Nanobody swaps against a bacterial dihydrofolate reductase

The target is dihydrofolate reductase from Aerococcaceae, the enzyme that reduces dihydrofolate to tetrahydrofolate. The site spans strands bearing valines and tyrosines, with charged residues and neighboring helices and loops around them.

Target sequence: MIYFVYAQDLQGGIGFQGNLPWHLPNDLKFFKATTMGHTMLMGRKTFEAMDCRLLPGRKTIVMTQQANYGQDIAGLQVLHTVPEILALAESEDIYIIGGAQIFDLFWDQVDVIYRTVIEATFTCDTHVKNLDPKLWRLVKIEVYEKSPTNPYRHRIEVWVRLDKEERKGGLND

Starting nanobody: QLQLVESGGGLVQAGGSMRLSCAASRNIADDDVGWHRQAPGKQRELVAKIVFDKTRYADSVKGRFTISRDNTKNTVYLQMNSLKVEDTAVYYCAASRYNDPKVYWGQGTQVTVSS

Predicted starting complex, target first:
């Protein structure tokens, strides 16, 4: 299956000048717990914003058009095309963690979205699309109040993509 | 802590049907639950997965196997139809949750398909 994992503000903002515009440790904890032991996919800019570090306990795939990118980084897998990723998704779960261009490439392929909605608005130059409730169903929501260490009220949401056959009451995918 | 117990395995003739059950020690409505199998001398492989109401199947079992969940009984089922000798394996139930890094496994149940 293909999953997205991201955090956004109230207006769908996910970044500003290559960085998160917020500090929210509970979102980082959720991200770690959700991706641990799984395959992560990210764009080159996202990987470079993480200082080109391979996060422990997770397989890392960078998607880029740059030939020979990261050849000297042991344990990094680099892929170049959407078909390569879709082929992997037939045999393993792929957790796409950004950025916006990679989310757009897989928007019609994603099965499940884990998103944090921060109940604030930030200056952002990068945004994610809205979830259409005709195509997506909210299956879980957890609300967290602000605290000294997590300075924003936020919610963690789980969304699943609706299939045509599910709307007809069928058991087949 | 989550315990998973598989049942329903046994001997079946090719072309026959069998249902496996995976009983969980707690509510698993929010868990990603999968059936895996391991044939002699082969690696363990995913057979079917259920995540909330979304399902995925290995190509080798599509149209023959159906995964389902009864959250009131904390149980996941694998209905196996049109069984082939190649389906002979130990079948394992596995569960994970989006907010828990640990994957939980059952002890397995043997399925043997005879010609």
């Amino acid at each position: 299956m293909i999953y997205f994992v991201y955090a956004q503000d109230l207006q769908g903002g996910i970044g500003f000048q290559g960085n998160l515009p917020w500090h929210l440790p509970n979102d980082l904890k959720f991200f770690k717990a959700t991706t641990m032991g799984h395959t992560m996919l990210m764009g080159r800019k996202t990987f470079e914003a993480m200082d080109c570090r391979l996060l422990p306990g997770r397989k890392t795939i960078v998607m880029t058009q740059q030939a020979n990118y990261g050849q000297d980084i042991a344990g990094l897998q680099v892929l170049h095309t959407v078909p390569e990723i879709l082929a992997l998704a037939e045999s393993e779960d792929i957790y796409i963690i950004g950025g916006a261009q990679i989310f757009d490439l897989f928007w019609d392929q994603v099965d499940v979205i884990y998103r944090t909605v921060i109940e604030a608005t930030f200056t952002c130059d990068t945004h994610v699309k809205n979830l259409d409730p005709k195509l997506w169903r909210l299956v879980k929501i957890e609300v967290y109040e602000k605290s000294p260490t997590n300075p924003y009220r936020h919610r963690i949401e789980v969304w699943v993509r609706l299939d045509k056959e599910e709307r007809k009451g069928g058991l087949n995918d | 802590q989550l315990q998973l117990v598989e049942s329903g395995g046994g001997l079946v003739q090719a072309g026959g049907s069998m249902r496996l059950s995976c009983a969980a020690s707690r509510n698993i409505a929010d868990d990603d639950v999968g059936w895996h199998r391991q044939a002699p001398g082969k690696q363990r492989e995913l057979v079917a997965k259920i995540v909330f109401d979304k399902t995925r199947y290995a190509d080798s079992v599509k149209g023959r196997f159906t995964i389902s969940r009864d959250n009131t009984k904390n149980t996941v089922y694998l209905q196996m139809n049109s069984l082939k000798v190649e389906d002979t394996a130990v079948y394992y139930c596995a569960a994970s949750r989006y907010n828990d890094p640990k994957v939980y496994w059952g002890q397995g149940t043997q399925v043997t398909v005879s010609s």

All structures here are modeled, so every effect on binding is a prediction rather than a measurement. Numbering runs sequentially along each chain, without an antibody scheme. Each trial modifies the incumbent, the best design so far, and is compared with it.

What does D30W do in CDR1? It is far inferior by the score. The binder's Asp30 forms a salt bridge with target Lys140, and with tryptophan there the model finds no reliable pose. Lost charge or added bulk could be responsible.

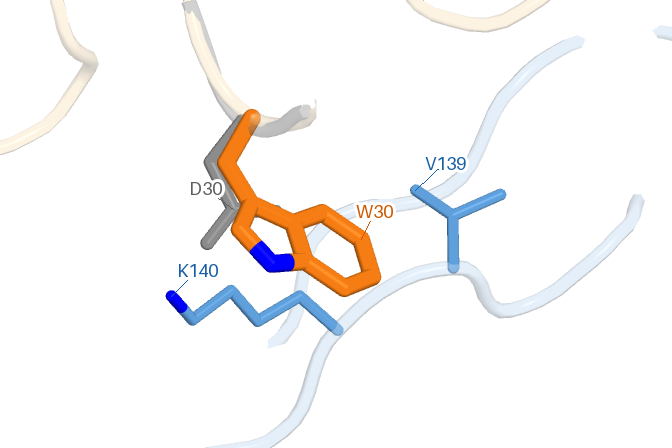
D30W beside target Val139 and Lys140, with the old side chain gray, the new one orange and target residues blue. Here and below, any dashes link polar atoms that lie close in one sampled model; a bond that most other predictions lack is treated as absent in the text.

How does F52L/T55H fare in CDR2? It underperforms badly in silico. The binder's Phe52 lies against target Val139, Val158 and Val160, while Thr55 only grazes target Met1. The variant cannot be placed with confidence, perhaps because leucine fits the valines poorly, though neither swap is tested alone.

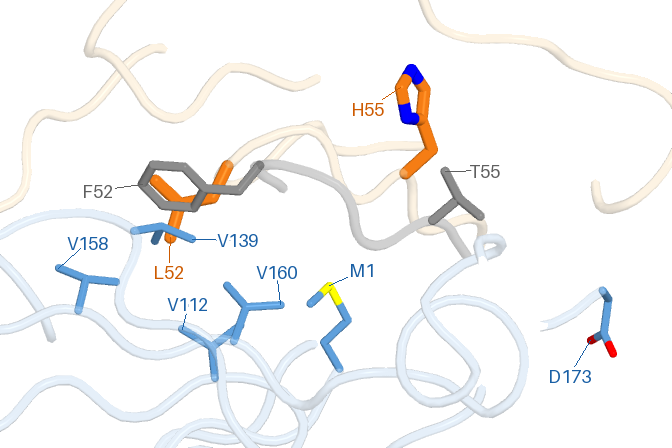
F52L/T55H with target Met1, Val139, Val158 and Val160.

What about lengthening an acid with D32E? This is expected to help, and the variant becomes the incumbent. Glutamate keeps the hydrogen bond to target Tyr3 but approaches the like charge of target Asp93. The binder's Arg56 gains a salt bridge to that aspartate, which may outweigh the repulsion.

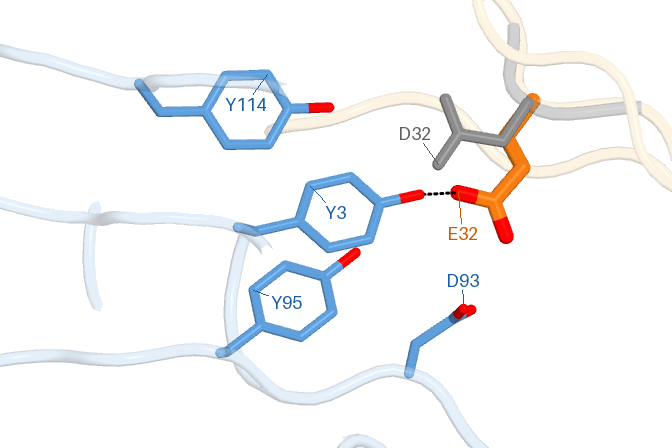
D32E with target Tyr3, Asp93, Tyr95 and Tyr114.

What follows from D53T/D100S? The pair is superior by the score and is carried forward. Threonine gives up a salt bridge to target Arg137 but removes a negative charge near target Glu166, plausibly a worthwhile trade. Binder position 100 only brushes target Ala33 either way. Elsewhere, Lys49 gains contact with target Met1, and Glu32 loses its bond to target Tyr3.

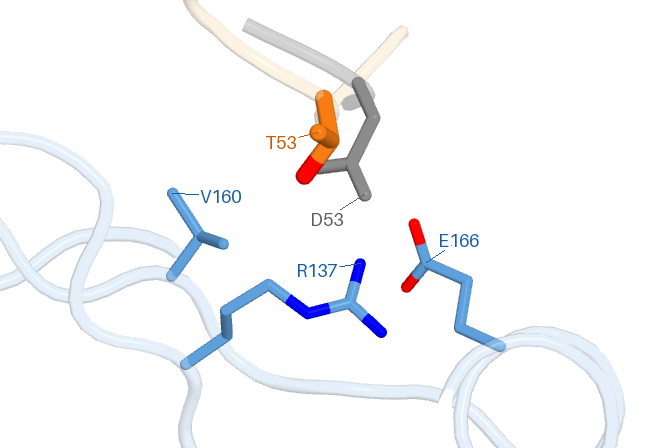
D53T with target Arg137, Val160 and Glu166.

Where does F52M/N99I lead? It outperforms in silico and becomes the incumbent. In CDR3, Asn99 rests only on target Phe30, whereas isoleucine also reaches target Lys140, Glu142, Ile156 and Val158. The pose shifts: Met52 lies against target Arg137, Val160 and Glu166, Asp30 moves its salt bridge from target Lys140 to Arg137, and Glu32 regains target Tyr3. Fuller nonpolar packing may explain the gain, but the credit belongs to the pair.

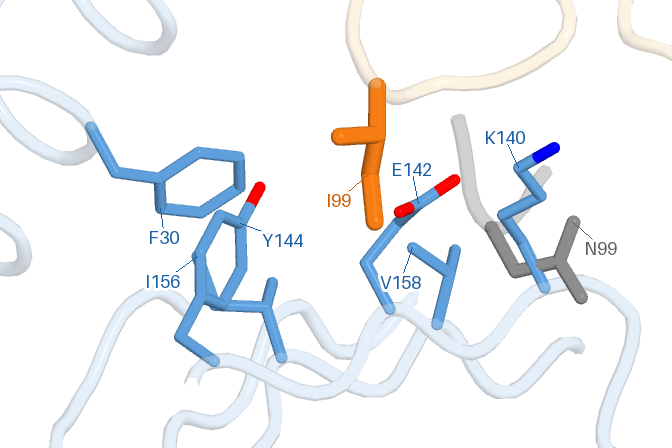
N99I with target Phe30, Ile156 and Val158, the old binder laid onto the new pose.

What happens with I99N/K102E? It is expected to hurt. Asparagine makes hydrogen bonds to target Thr34 and Lys140 but leaves target Ile156 and Val158. Glutamate loses the bond from Lys102 to the backbone of target Ala33. The new polar contacts apparently fall short of replacing what is lost.

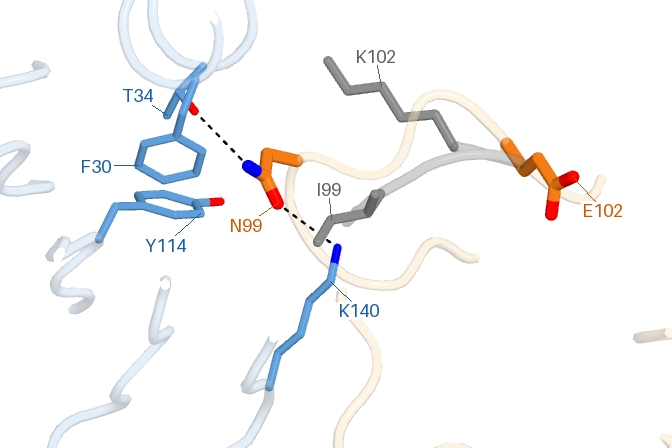
I99N/K102E with target Phe30, Thr34, Tyr114 and Lys140, the old binder laid onto the new pose.

How does R56K/Y98L compare? It is far inferior by the score. Arg56 forms a salt bridge with target Asp93 and bonds to the backbone of target Ser91. Lysine keeps the charge yet loses both, bonding instead to the target backbone at Ala89 and Glu90. Leu98 retains target Tyr114 and Val158 but loses Val139, so either swap may contribute.

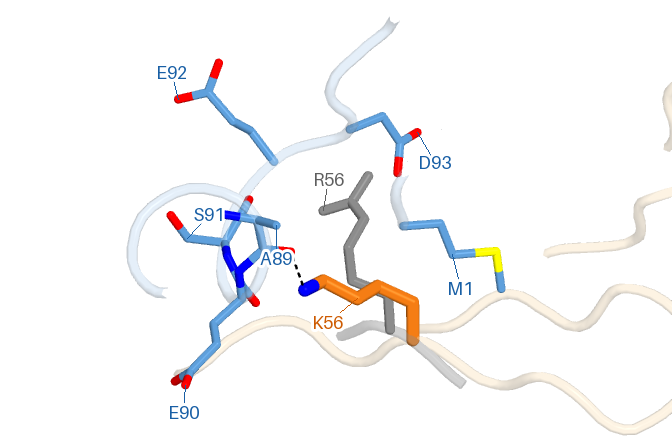
R56K with target Ala89, Glu90, Ser91 and Asp93.

And R56W alone? It underperforms in silico. Tryptophan touches target Ser91 and bonds to the backbone of target Glu90, but has no charge to pair with target Asp93. The binder's Asp59 also loses its bond to Ser91. This suggests that arginine's long, charged side chain suits this acidic edge.

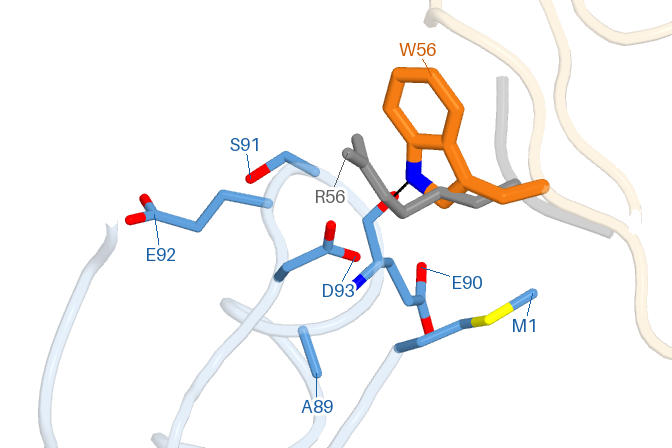
R56W with target Glu90, Ser91 and Asp93.

What comes of R56K/I99D? It is expected to hurt greatly. Lysine again misses target Asp93, Asp99 keeps only target Phe30 among isoleucine's partners, and the pose shifts. A carboxylate is probably a poor match for a largely nonpolar patch beside target Glu142.

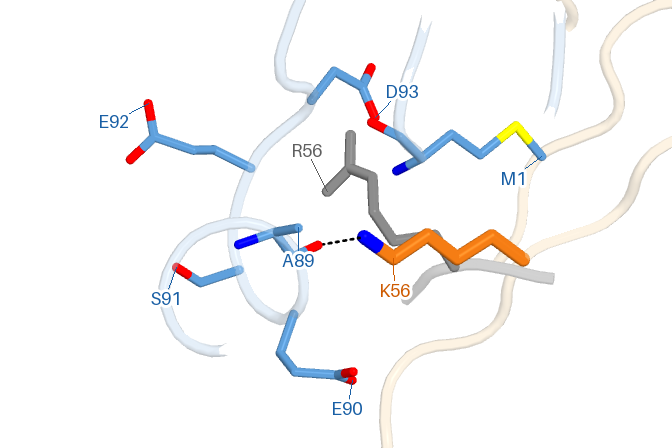
R56K with target Met1, Ala89 and Asp93.

What if the swaps are M52F/R56K? The variant underperforms by a wide margin in silico. Phenylalanine returns to target Val139, Lys140 and Val158, and in the shifted pose Asp30 pairs with target Lys140 again. Lys56 lacks the bridge to target Asp93, a loss common to every variant that replaces Arg56.

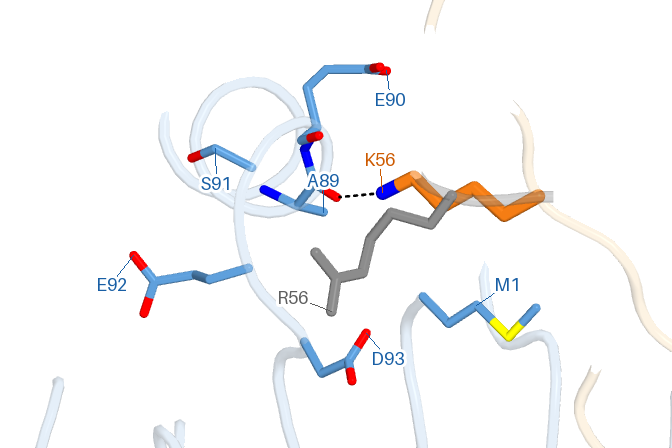
R56K with target Met1, Ala89, Glu90 and Asp93.

What is the effect of T55F? By the score, it is far inferior. Both side chains merely skim target Met1, and the only contact lost is the bond from binder Asp59 to target Ser91. The contacts do not explain so large a drop.

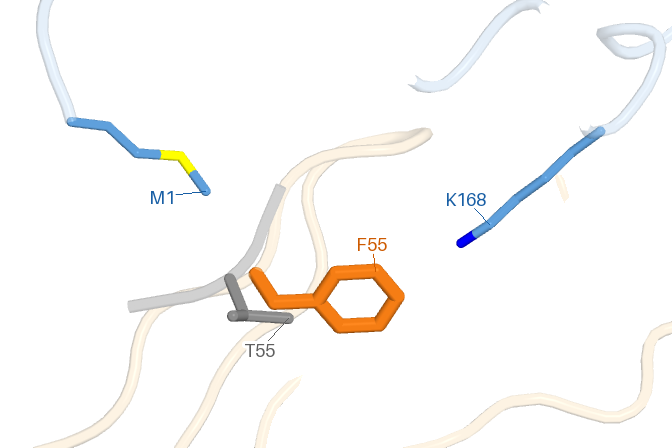
T55F with target Met1 and Lys168.

How does CDR1 respond to D30G/E32L? The pair is expected to hurt severely. It removes the groups that form the salt bridge to target Arg137 and the hydrogen bond to target Tyr3, and no dependable pose emerges. These polar links may help to position the loop.

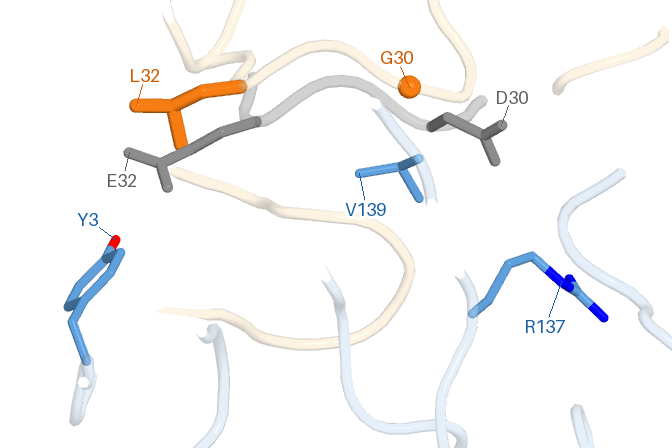
D30G/E32L with target Tyr3, Arg137 and Val139.

What about shortening the acid again with E32D? It underperforms heavily in silico. Glu32 bonds to target Tyr3, whereas aspartate leaves the binder's placement uncertain. Aspartate makes that bond in the starting design, so the extra reach may matter more in the incumbent's shifted pose.

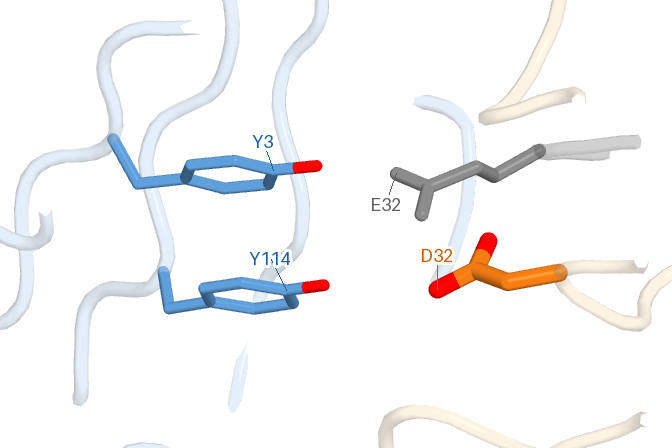
E32D with target Tyr3 and Tyr114.

What do the aromatic swaps M52Y/R97W bring? The result is far inferior by the score. Tyrosine trades methionine's contacts with target Arg137 and Glu166 for Val139 and Val158, and the pose shifts. Arg97 scarcely meets target Lys140, and tryptophan finds no lasting partner, so its bulk seems to offer nothing in return.

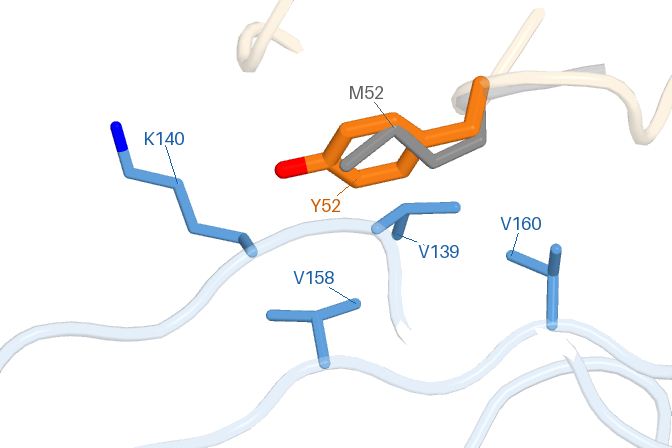
M52Y with target Val139, Val158 and Val160, the old binder laid onto the new pose.

And M52Y/T53F? This is expected to hurt substantially. Phe53 spreads over target Arg137, Val160, Leu162, Glu166 and Leu171 but forfeits threonine's hydrogen bond to target Asp163. Tyr52 again sits on the target's valines, and Asp30 switches to target Lys140. That switch accompanies every return to a ring at binder position 52, suggesting that this residue steers the pose.

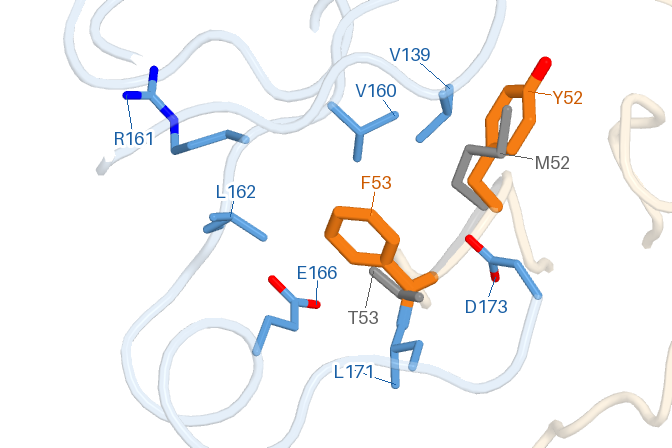
M52Y/T53F with target Val139, Val160, Leu162 and Glu166, the old binder laid onto the new pose.

How does CDR3 take the acids of I99D/K102E? In silico, the variant underperforms sharply. Asp99 touches target Phe30 and Tyr114 but leaves Ile156 and Val158, and Glu102 has no stable contact. The drop exceeds that of I99N/K102E, which differs only at position 99, implying that a negative charge there costs more than a neutral amide.

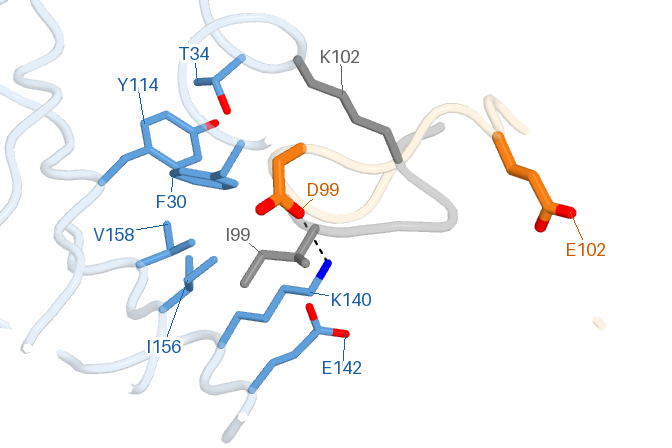
I99D/K102E with target Phe30, Tyr114, Ile156 and Val158.

What does replacing lysines with K49Y/K102D do? It is far inferior by the score. Lys49 rests on target Met1, bonds to Tyr3 and pairs with Asp93, while Lys102 bonds to the backbone of target Ala33. The variant has no trustworthy pose, possibly because those links are gone, though the two effects cannot be separated.

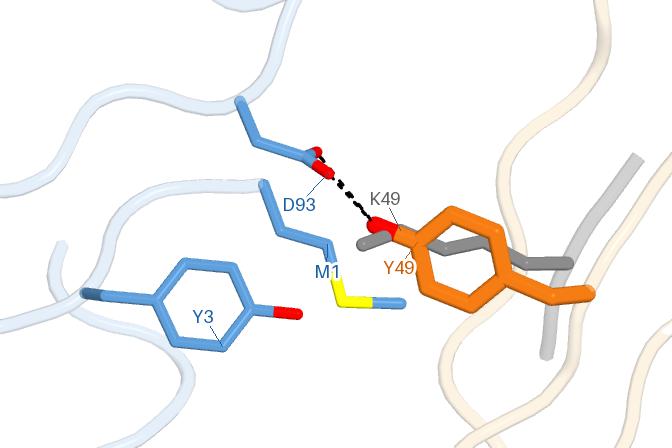
K49Y with target Met1, Tyr3 and Asp93.

The best design overall carries D32E/F52M/D53T/N99I/D100S. It is far superior to the start by the score, and its interface is predicted with confidence.

Final sequence: QLQLVESGGGLVQAGGSMRLSCAASRNIADDEVGWHRQAPGKQRELVAKIVMTKTRYADSVKGRFTISRDNTKNTVYLQMNSLKVEDTAVYYCAASRYISPKVYWGQGTQVTVSS

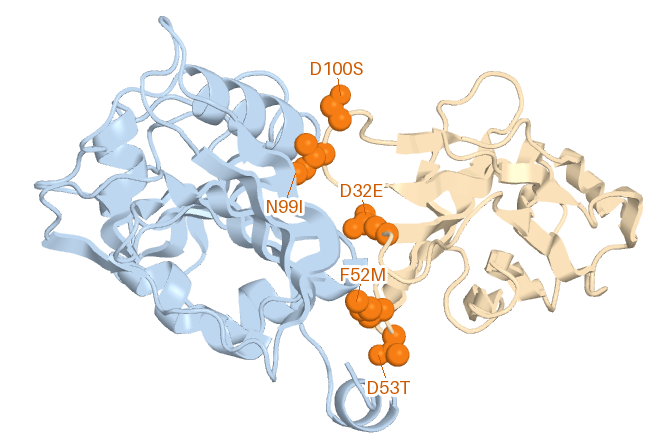
The whole final complex, with the target pale blue, the binder pale orange and side chains that differ from the start as orange spheres.

What does this target want from a binder? The predictions favor nonpolar cover for its strands, with Ile99 against target Phe30, Ile156 and Val158, and Tyr98 against target Tyr114 and Val139. Near target Glu166 they favor flexible Met52 and small, neutral Thr53. All of these preferences rest on paired swaps.

Around that patch, the predictions favor polar side chains of suitable reach. Single swaps support Glu32 for target Tyr3 and Arg56 for target Asp93, and, in the starting design, Asp30 facing a basic target residue. Paired swaps suggest keeping Lys49 and Lys102. The changes to avoid are a polar or acidic residue at binder position 99, a return to a ring at 52, phenylalanine at 55, a shorter acid at 32, and replacing Arg56, even with lysine.